Biochemist: The target is a DUF192 domain-containing protein, and the binder is a nanobody.

Target sequence: MDPKAMRRRQVTSLLLGSLAVLPALAARPAGAQQGPQRPLPAEPLTIITRDGKRHVFNVEMATDTEQQRIGLMFRQRVAPDGGMLFDWGRPMQSGMWMRNTITSLDMIFIKQDGTVDRIAERTVPRSEAVIQSNGPVRATLELAAGTAERLGIRVGDKVEQRIFGNG

Starting nanobody: QVQLQESGGGLVQAGGSLRLSCTYSGQLSERFLMGWFRQAPGKERETVATILSRDGATQYADAVKGRFTISRDNAKDTVYLEMNSLKPEDTAVYYCASADLTDKVFFWYNWGQGTQVTVSS

Predicted structure:
């Protein structure tokens, strides 16, 4: 009897029991971070431009202090439909820089109601110049550099996403 | 921990000038920002101008470029906002604030109590 026939029928079972593959371990020693953090859970996000077009992204959600401290540091590339959404939890006057960030980004600051507050396009890799919101913002979105120009995303456009209560 | 006190506000005619001062005390990080913000009635607080502690680099809101100048006197632990060519739309409460730059993300945690600027037409 062919032993291989028994393998395909078994079908068993669960390979998921080992969700012990932990991104949390890589985040623990903040002072020892030397490379990119593991991909964070992603959620859909839609930007609606003035011409009414809807642009959908799948963005990693940075929601705790360590995830936000690392952000996109050391990532070599951001996918054109990807990015990272930094959820500040409440409207705050906030800012960021490009320290240890080796790829250019578009930074989009977003008010509590989902309105784009400010856009900093094509940020300079590794720069320690500060980039900050105009007013209080609920979140900052980092996308691949050039995305705002390519899609016509501008200040005042609307972002729909779960954390704004509109998506 | 950081204490900020604004002064220099008041009533001024359109086209006039004012100089705001902000004295700061307490422990600031090696690298920090000082800034001026304003809030007009019924509007959200907004950035006016900021200055970096080390190299003095400045940033200005578009609405005030060419009219306002932020500067710092390290000997007096004071940040100034020179406001020239004032317009009625500059009427607001002006706040001084500071932020520590120890992380990739920073927040303006330290705020003064504000000083009123009223520009009459």
């Amino acid at each position: 009897m062919d032993p291989k026939a028994m393998r395909r029928r078994q079908v068993t079972s669960l390979l998921l029991g080992s969700l012990a593959v932990l991104p949390a371990l890589a985040a623990r020693p903040a002072g020892a971070q030397q490379g990119p953090q593991r991909p964070l859970p992603a959620e859909p996000l839609t930007i609606i431009t003035r011409d009414g077009k809807r642009h959908v992204f799948n963005v990693e959600m940075a929601t705790d202090t360590e995830q936000q401290r690392i952000g996109l540091m050391f990532r070599q590339r951001v996918a054109p439909d990807g990015g990272m959404l930094f959820d500040w939890g409440r409207p705050m006057q906030s800012g960021m820089w490009m320290r240890n960030t080796i790829t250019s980004l578009d930074m989009i600051f977003i008010k509590q109601d989902g309105t784009v507050d400010r856009i900093a396009e094509r940020t300079v890799p590794r720069s320690e110049a500060v980039i900050q919101s105009n007013g209080p913002v609920r979140a900052t979105l980092e996308l691949a550099a050039g995305t705002a120009e390519r899609l016509g995303i501008r200040v005042g456009d609307k972002v729909e996403q779960r954390i704004f209560g509109n998506g | 921990q950081v204490q900020l006190q604004e002064s220099g506000g008041g009533l001024v005619q359109a086209g006039g000038s004012l100089r705001l001062s902000c004295t700061y005390s307490g422990q600031l990080s090696e690298r920090f920002l000082m800034g001026w913000f304003r809030q007009a009635p019924g509007k959200e607080r907004e950035t006016v101008a900021t200055i970096l502690s080390r190299d003095g680099a400045t940033q200005y809101a578009d609405a005030v470029k060419g009219r306002f100048t932020i500067s710092r006197d390290n000997a007096k632990d004071t940040v100034y906002l020179e406001m020239n060519s004032l317009k009625p739309e500059d009427t607001a409460v002006y706040y001084c604030a500071s932020a520590d730059l120890t992380d990739k993300v920073f927040f303006w945690y330290n705020w003064g109590q504000g000083t009123q600027v009223t520009v009459s037409s």

Where does the nanobody sit?

Structural biologist: Along the target strand from M92 to M96 and its neighbouring loops. CDR3 residues K104, F106 and W108 make backbone hydrogen bonds with target W97, G95 and Q93, respectively, while CDR2 and the framework meet the target loop from V130 to P136. Numbering is sequential along each chain, not by an antibody scheme. Structures and outcomes are computed, not measured: each shift in binding reflects how a structure prediction model rates the interface.

Biochemist: What does E30→D/K104→Y do in round one?

Structural biologist: The modelled interface holds level, so the start remains the baseline. Binder position 30 makes no lasting contact either way. K104 forms a salt bridge with target E142; tyrosine substitutes a hydrogen bond and adds contacts with target R69, G71, F86 and M96, perhaps an even trade.

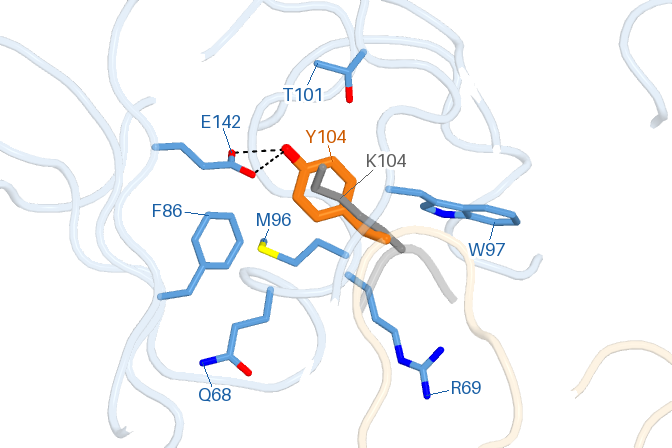
K104→Y near target R69, F86, M96 and E142, with the old side chain gray, the new one orange and target residues blue. These views use one predicted model apiece and draw its polar contacts as dashes; some don't hold up in repeat predictions, and the text doesn't count them.

Biochemist: And F106→I?

Structural biologist: It is a poorer predicted binder. In the baseline, this CDR3 ring lies against target G95, V130 and Q132. Glycine leaves room for a flat ring over the backbone, where branched isoleucine may fit badly. That is inference, since the variant cannot be placed reliably.

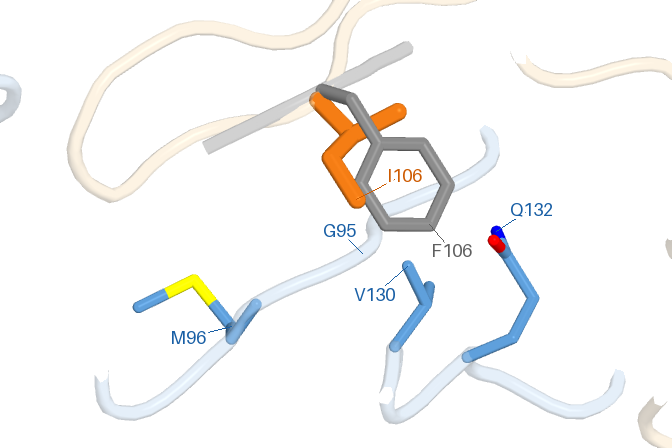
F106→I with target G95, M96, V130 and Q132.

Biochemist: What about K104→Y alone?

Structural biologist: It ties in the prediction and is not kept. The backbone pairing with target W97 survives, but the ring now rests against target M73, W97 and R99, with no bond to E142. The salt bridge therefore seems replaceable.

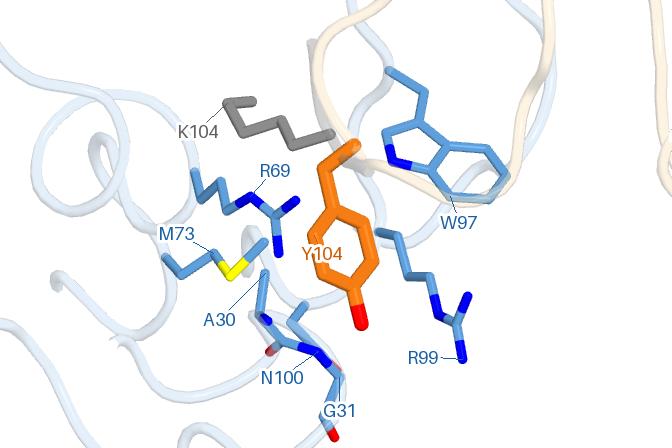
K104→Y with target M73, W97 and R99.

Biochemist: How does D103→N/F106→T fare?

Structural biologist: It comes out far behind, with no dependable model of the complex. Binder D103 bonds to target W97 through its backbone, which asparagine could also do. Losing the F106 ring is the likelier cause, though this round cannot separate the two.

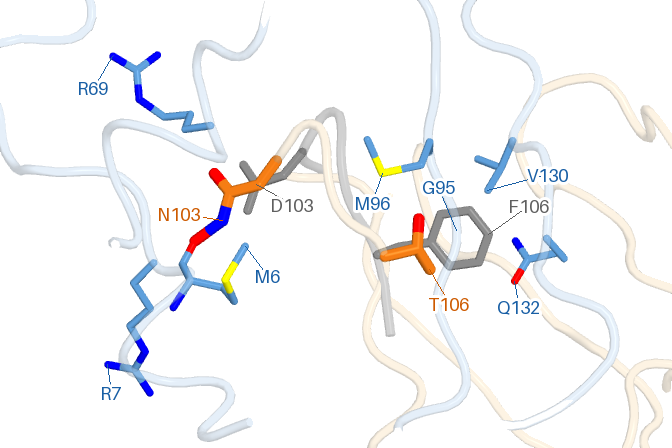
D103→N/F106→T with target R69, G95, V130 and Q132.

Biochemist: Round five is L52→R, in CDR2.

Structural biologist: The modelled interface improves, and this becomes the baseline. Leucine has no consistent partner, whereas arginine lies along target E128 and hydrogen bonds to its backbone. A long hydrogen bond donor apparently suits this loop. Elsewhere, binder L101 gains contact with target W97, while binder T50 loses its bond to target Q132.

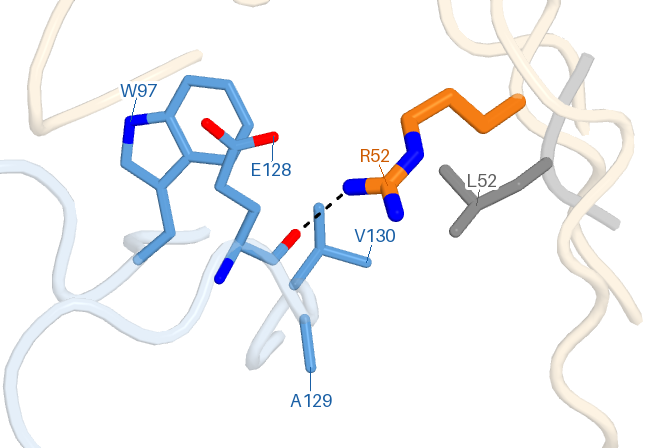
L52→R with target W97, E128 and V130.

Biochemist: Then R52→K/T102→D?

Structural biologist: Predicted binding is about the same, so R52 stays. Lysine preserves the bond to the backbone of target E128, suggesting that either long, basic side chain can serve. Binder position 102 only grazes target R99 before and after.

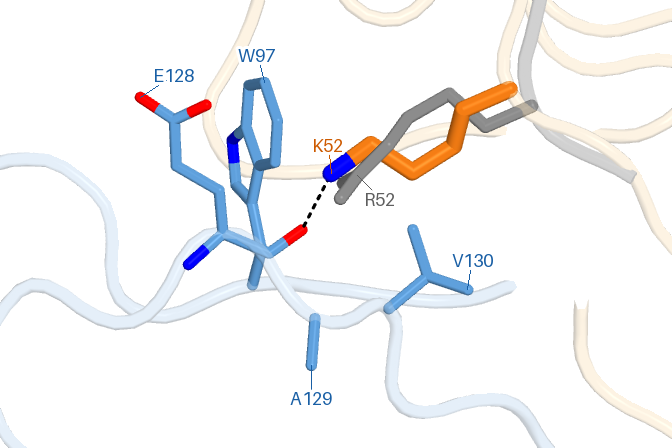
R52→K with target W97, E128 and V130.

Biochemist: What comes of Q59→F/T102→D?

Structural biologist: Another draw in the prediction, leaving the baseline in place. Binder Q59 gives up a hydrogen bond to the backbone of target V130, and the ring merely brushes target Q132. D102 has no regular partner. New bonds from binder T47 to the backbone of target S133 and N134 may compensate.

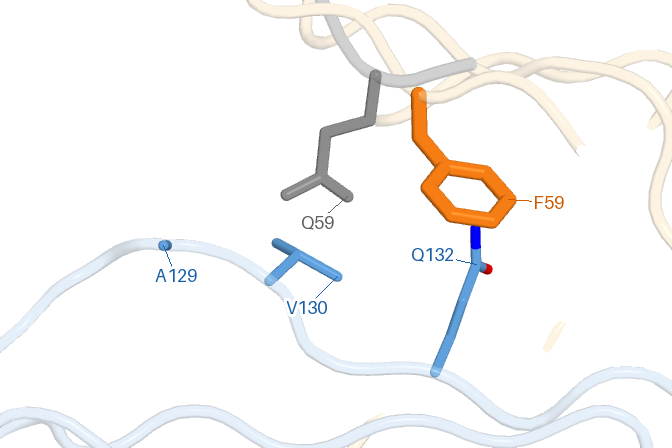
Q59→F with target A129, V130 and Q132.

Biochemist: And L33→F/K104→N?

Structural biologist: That pair is predicted to bind more weakly. Binder position 33 touches target V130 either way. In this baseline, K104 reaches among target G71, M73, F86 and M96 to pair with E142. The shorter asparagine loses those contacts, meeting target R69 and the backbone of Q68 instead, and the nanobody shifts. Lost reach is a plausible cause, but the bulkier F33 could contribute.

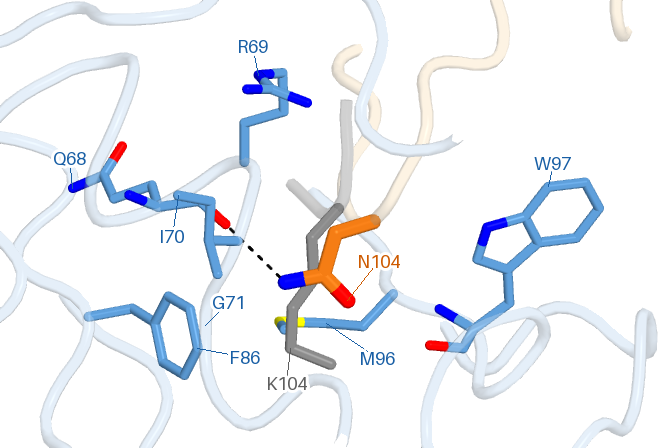
K104→N with target Q68, R69, F86 and M96.

Biochemist: Round nine brings L101→F/K104→F.

Structural biologist: The modelled interface deteriorates sharply. F101 retains leucine's partners, target W97 and V130. F104 loses target F86, M96 and E142 and lies toward R69, W97, R99 and N100. It has no polar group for E142, but tyrosine loses that bond without penalty in round three, so F101 may share the blame.

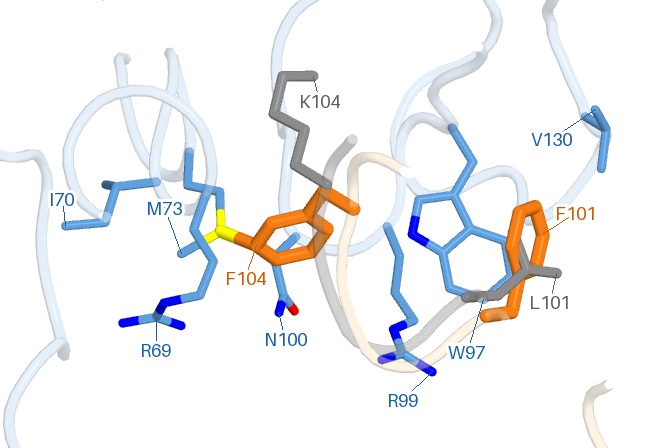
L101→F/K104→F with target R69, W97, R99 and V130.

Biochemist: What about L101→F/F107→W?

Structural biologist: It is predicted to destabilize the complex. Binder F107 nestles against target W88, M92 and S94. Tryptophan loses W88 and picks up target P3 and M6 as the nanobody moves, so it may be too large. F101 features in both setbacks, but is never tested alone.

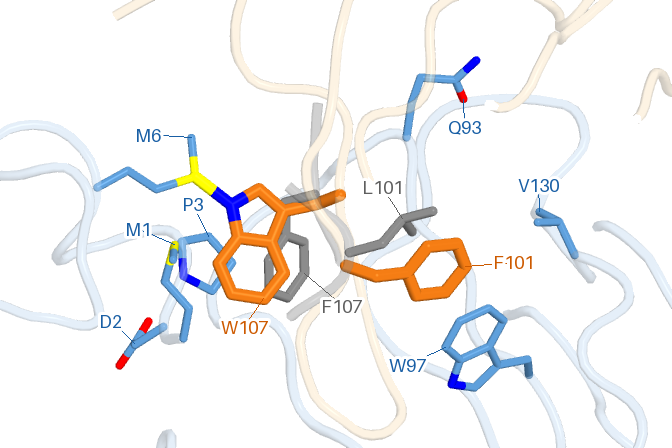
L101→F/F107→W with target P3, M6, W97 and V130.

Biochemist: How does T50→S/K104→W compare?

Structural biologist: It comes out ahead in the prediction, and both changes carry forward. S50 hydrogen bonds to target Q132, which threonine only skims in the baseline. W104 gives up the salt bridge but stays against target F86 and M96, leans on R69 and W97, and bonds to the backbone of R69. Its broad ring and hydrogen bond donor may suit this partly greasy, partly polar pocket, though either change could supply the gain.

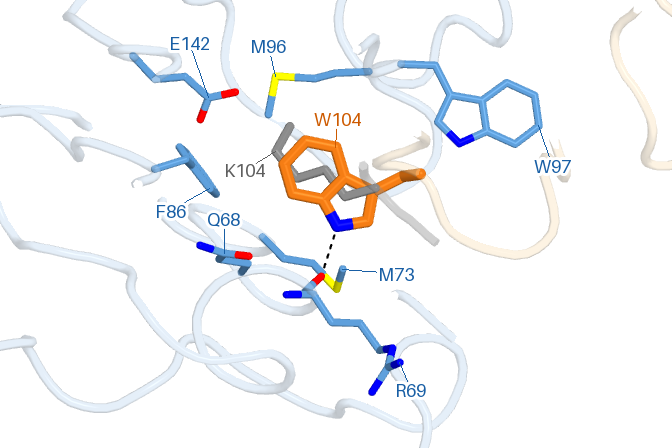
K104→W with target R69, F86, M96, W97 and E142.

Biochemist: Next is R52→F/Q59→T.

Structural biologist: A much poorer predicted binder. F52 cannot reproduce arginine's bond to the backbone of target E128, and the shorter T59 loses glutamine's bonds to target V130 and Q132. Releasing both CDR2 holds on this loop probably explains the drop.

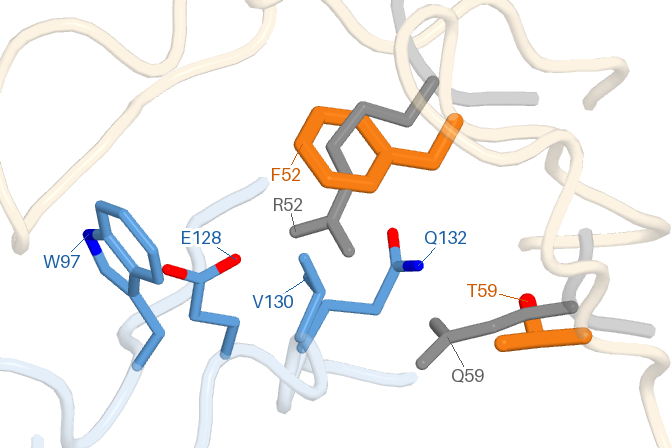
R52→F/Q59→T with target E128, V130 and Q132.

Biochemist: And L28→F, in CDR1?

Structural biologist: The prediction hardly moves, and the baseline stands. Neither side chain makes sustained contact with the target, so the ring appears to have nothing to engage.

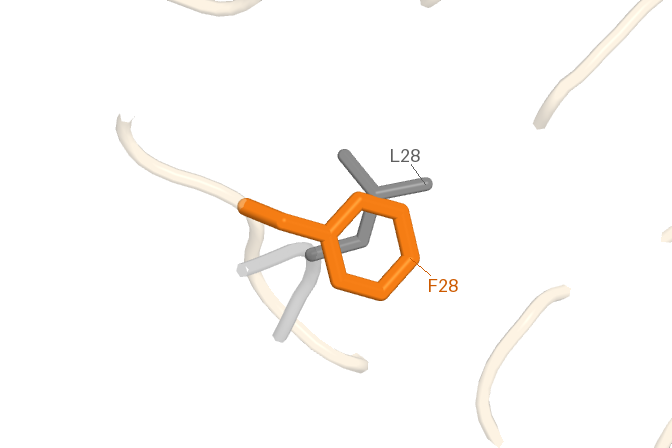
L28→F, with the old binder laid onto the new pose and no target residue near enough to draw.

Biochemist: What happens with W104→Y/W108→F?

Structural biologist: The pair is predicted to bind more tightly and becomes the baseline. Y104 keeps target R69, F86 and M96, adds G71 and M73, and hydrogen bonds to E142. F108 preserves the backbone pairing with target Q93 and rests against Q132 instead of bonding to it. Tyrosine's hydroxyl may help, but Y104 only ties with lysine earlier, so F108 or the altered background could matter as much.

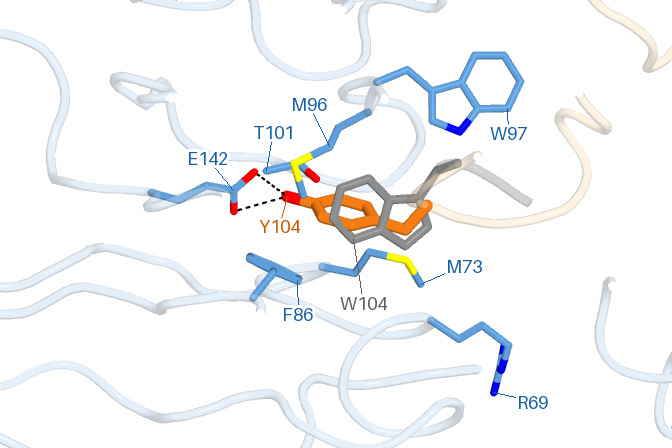
W104→Y with target M73, F86, M96 and E142.

Biochemist: Round fifteen is F106→N/Y109→Q.

Structural biologist: It falls far behind in the prediction, and no trustworthy placement emerges. Binder Y109 has no persistent contact in the baseline, whereas F106 covers target G95, M96, V130 and Q132. Putting a small polar amide there is the likely problem.

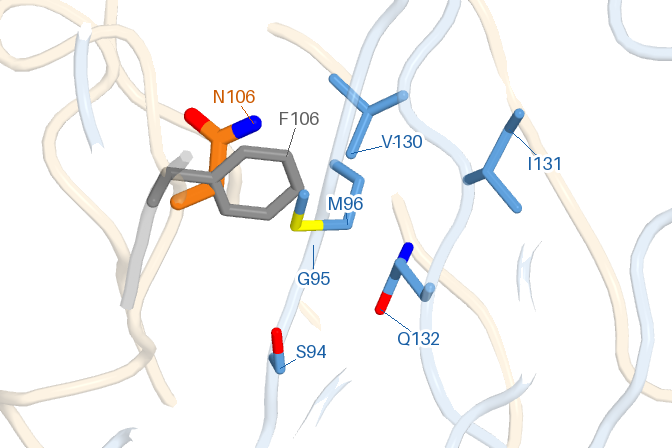
F106→N with target G95, M96, V130 and Q132.

Biochemist: And D103→Y/F108→S?

Structural biologist: This is predicted to destabilize the complex severely, leaving the new contacts uncertain. Serine would remove the ring lying against target Q93 and Q132, while tyrosine would replace a small acid beside target R69 with a bulky group. Either could be responsible.

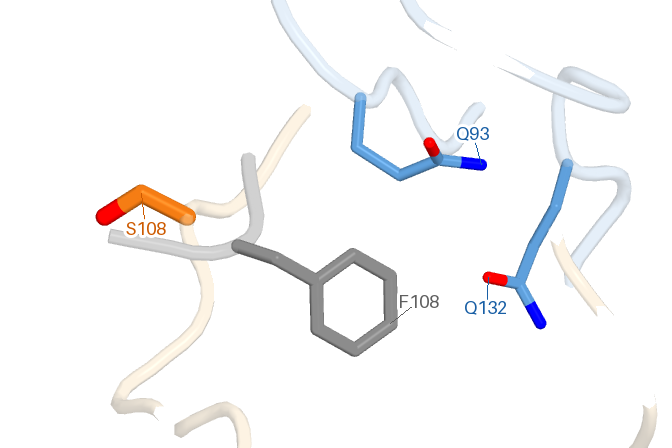
F108→S with target Q93 and Q132.

Biochemist: What does Q59→F/L101→S do?

Structural biologist: The modelled interface improves, and both changes are kept. F59 trades glutamine's hydrogen bond for a broad seat on target R118, V130, I131 and Q132. S101 touches target W97 in place of V130, and binder R52 and F106 also gain contact with W97. Since Q59→F brings no gain in round seven, its value may depend on the smaller S101 or on the intervening changes.

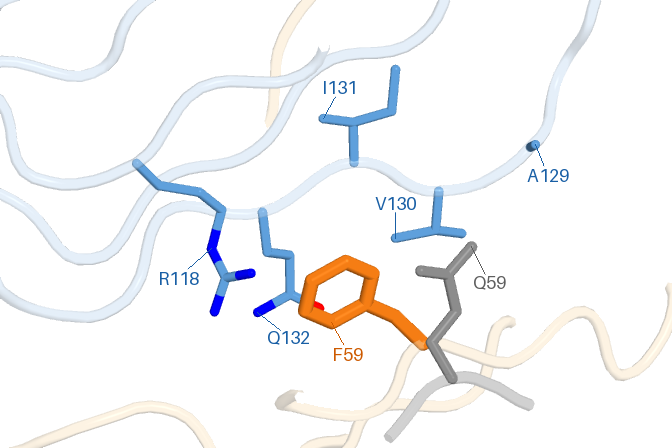
Q59→F with target R118, V130, I131 and Q132.

Biochemist: Which design is best overall?

Structural biologist: That one, a far better predicted binder than the start. It carries T50→S/L52→R/Q59→F/L101→S/K104→Y/W108→F.

Final nanobody: QVQLQESGGGLVQAGGSLRLSCTYSGQLSERFLMGWFRQAPGKERETVASIRSRDGATFYADAVKGRFTISRDNAKDTVYLEMNSLKPEDTAVYYCASADSTDYVFFFYNWGQGTQVTVSS

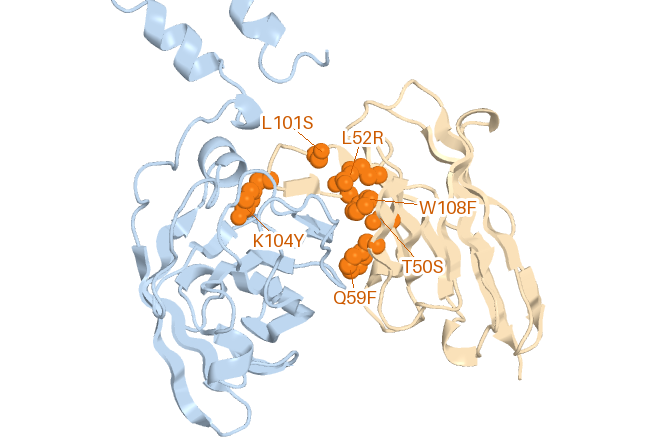
The whole final complex, with the target pale blue, the binder pale orange and side chains that differ from the start as orange spheres.

Biochemist: So what does this target want from a binder?

Structural biologist: The predictions favor a CDR3 that pairs its backbone with target Q93, G95 and W97 and covers that stretch with aromatic rings. That means phenylalanine at binder 106 over target G95, phenylalanine at 107 against target W88 and M92, and phenylalanine or tryptophan at 108. Binder 104 does best with a long side chain bearing a polar group, such as tyrosine, tryptophan or lysine, that can reach target F86 and M96.

In CDR2, they favor a long, basic donor at 52 for the backbone of target E128; arginine there is the only gain traced to a single change. Serine at binder 50 and 101 and phenylalanine at 59 are favored in combination with other changes.

They argue against replacing F106, or stripping the hydrogen bonds from 52 and 59 together. Phenylalanine at 101, asparagine or phenylalanine at 104, tryptophan at 107 and serine at 108 also look unfavorable, though each appears only alongside another change.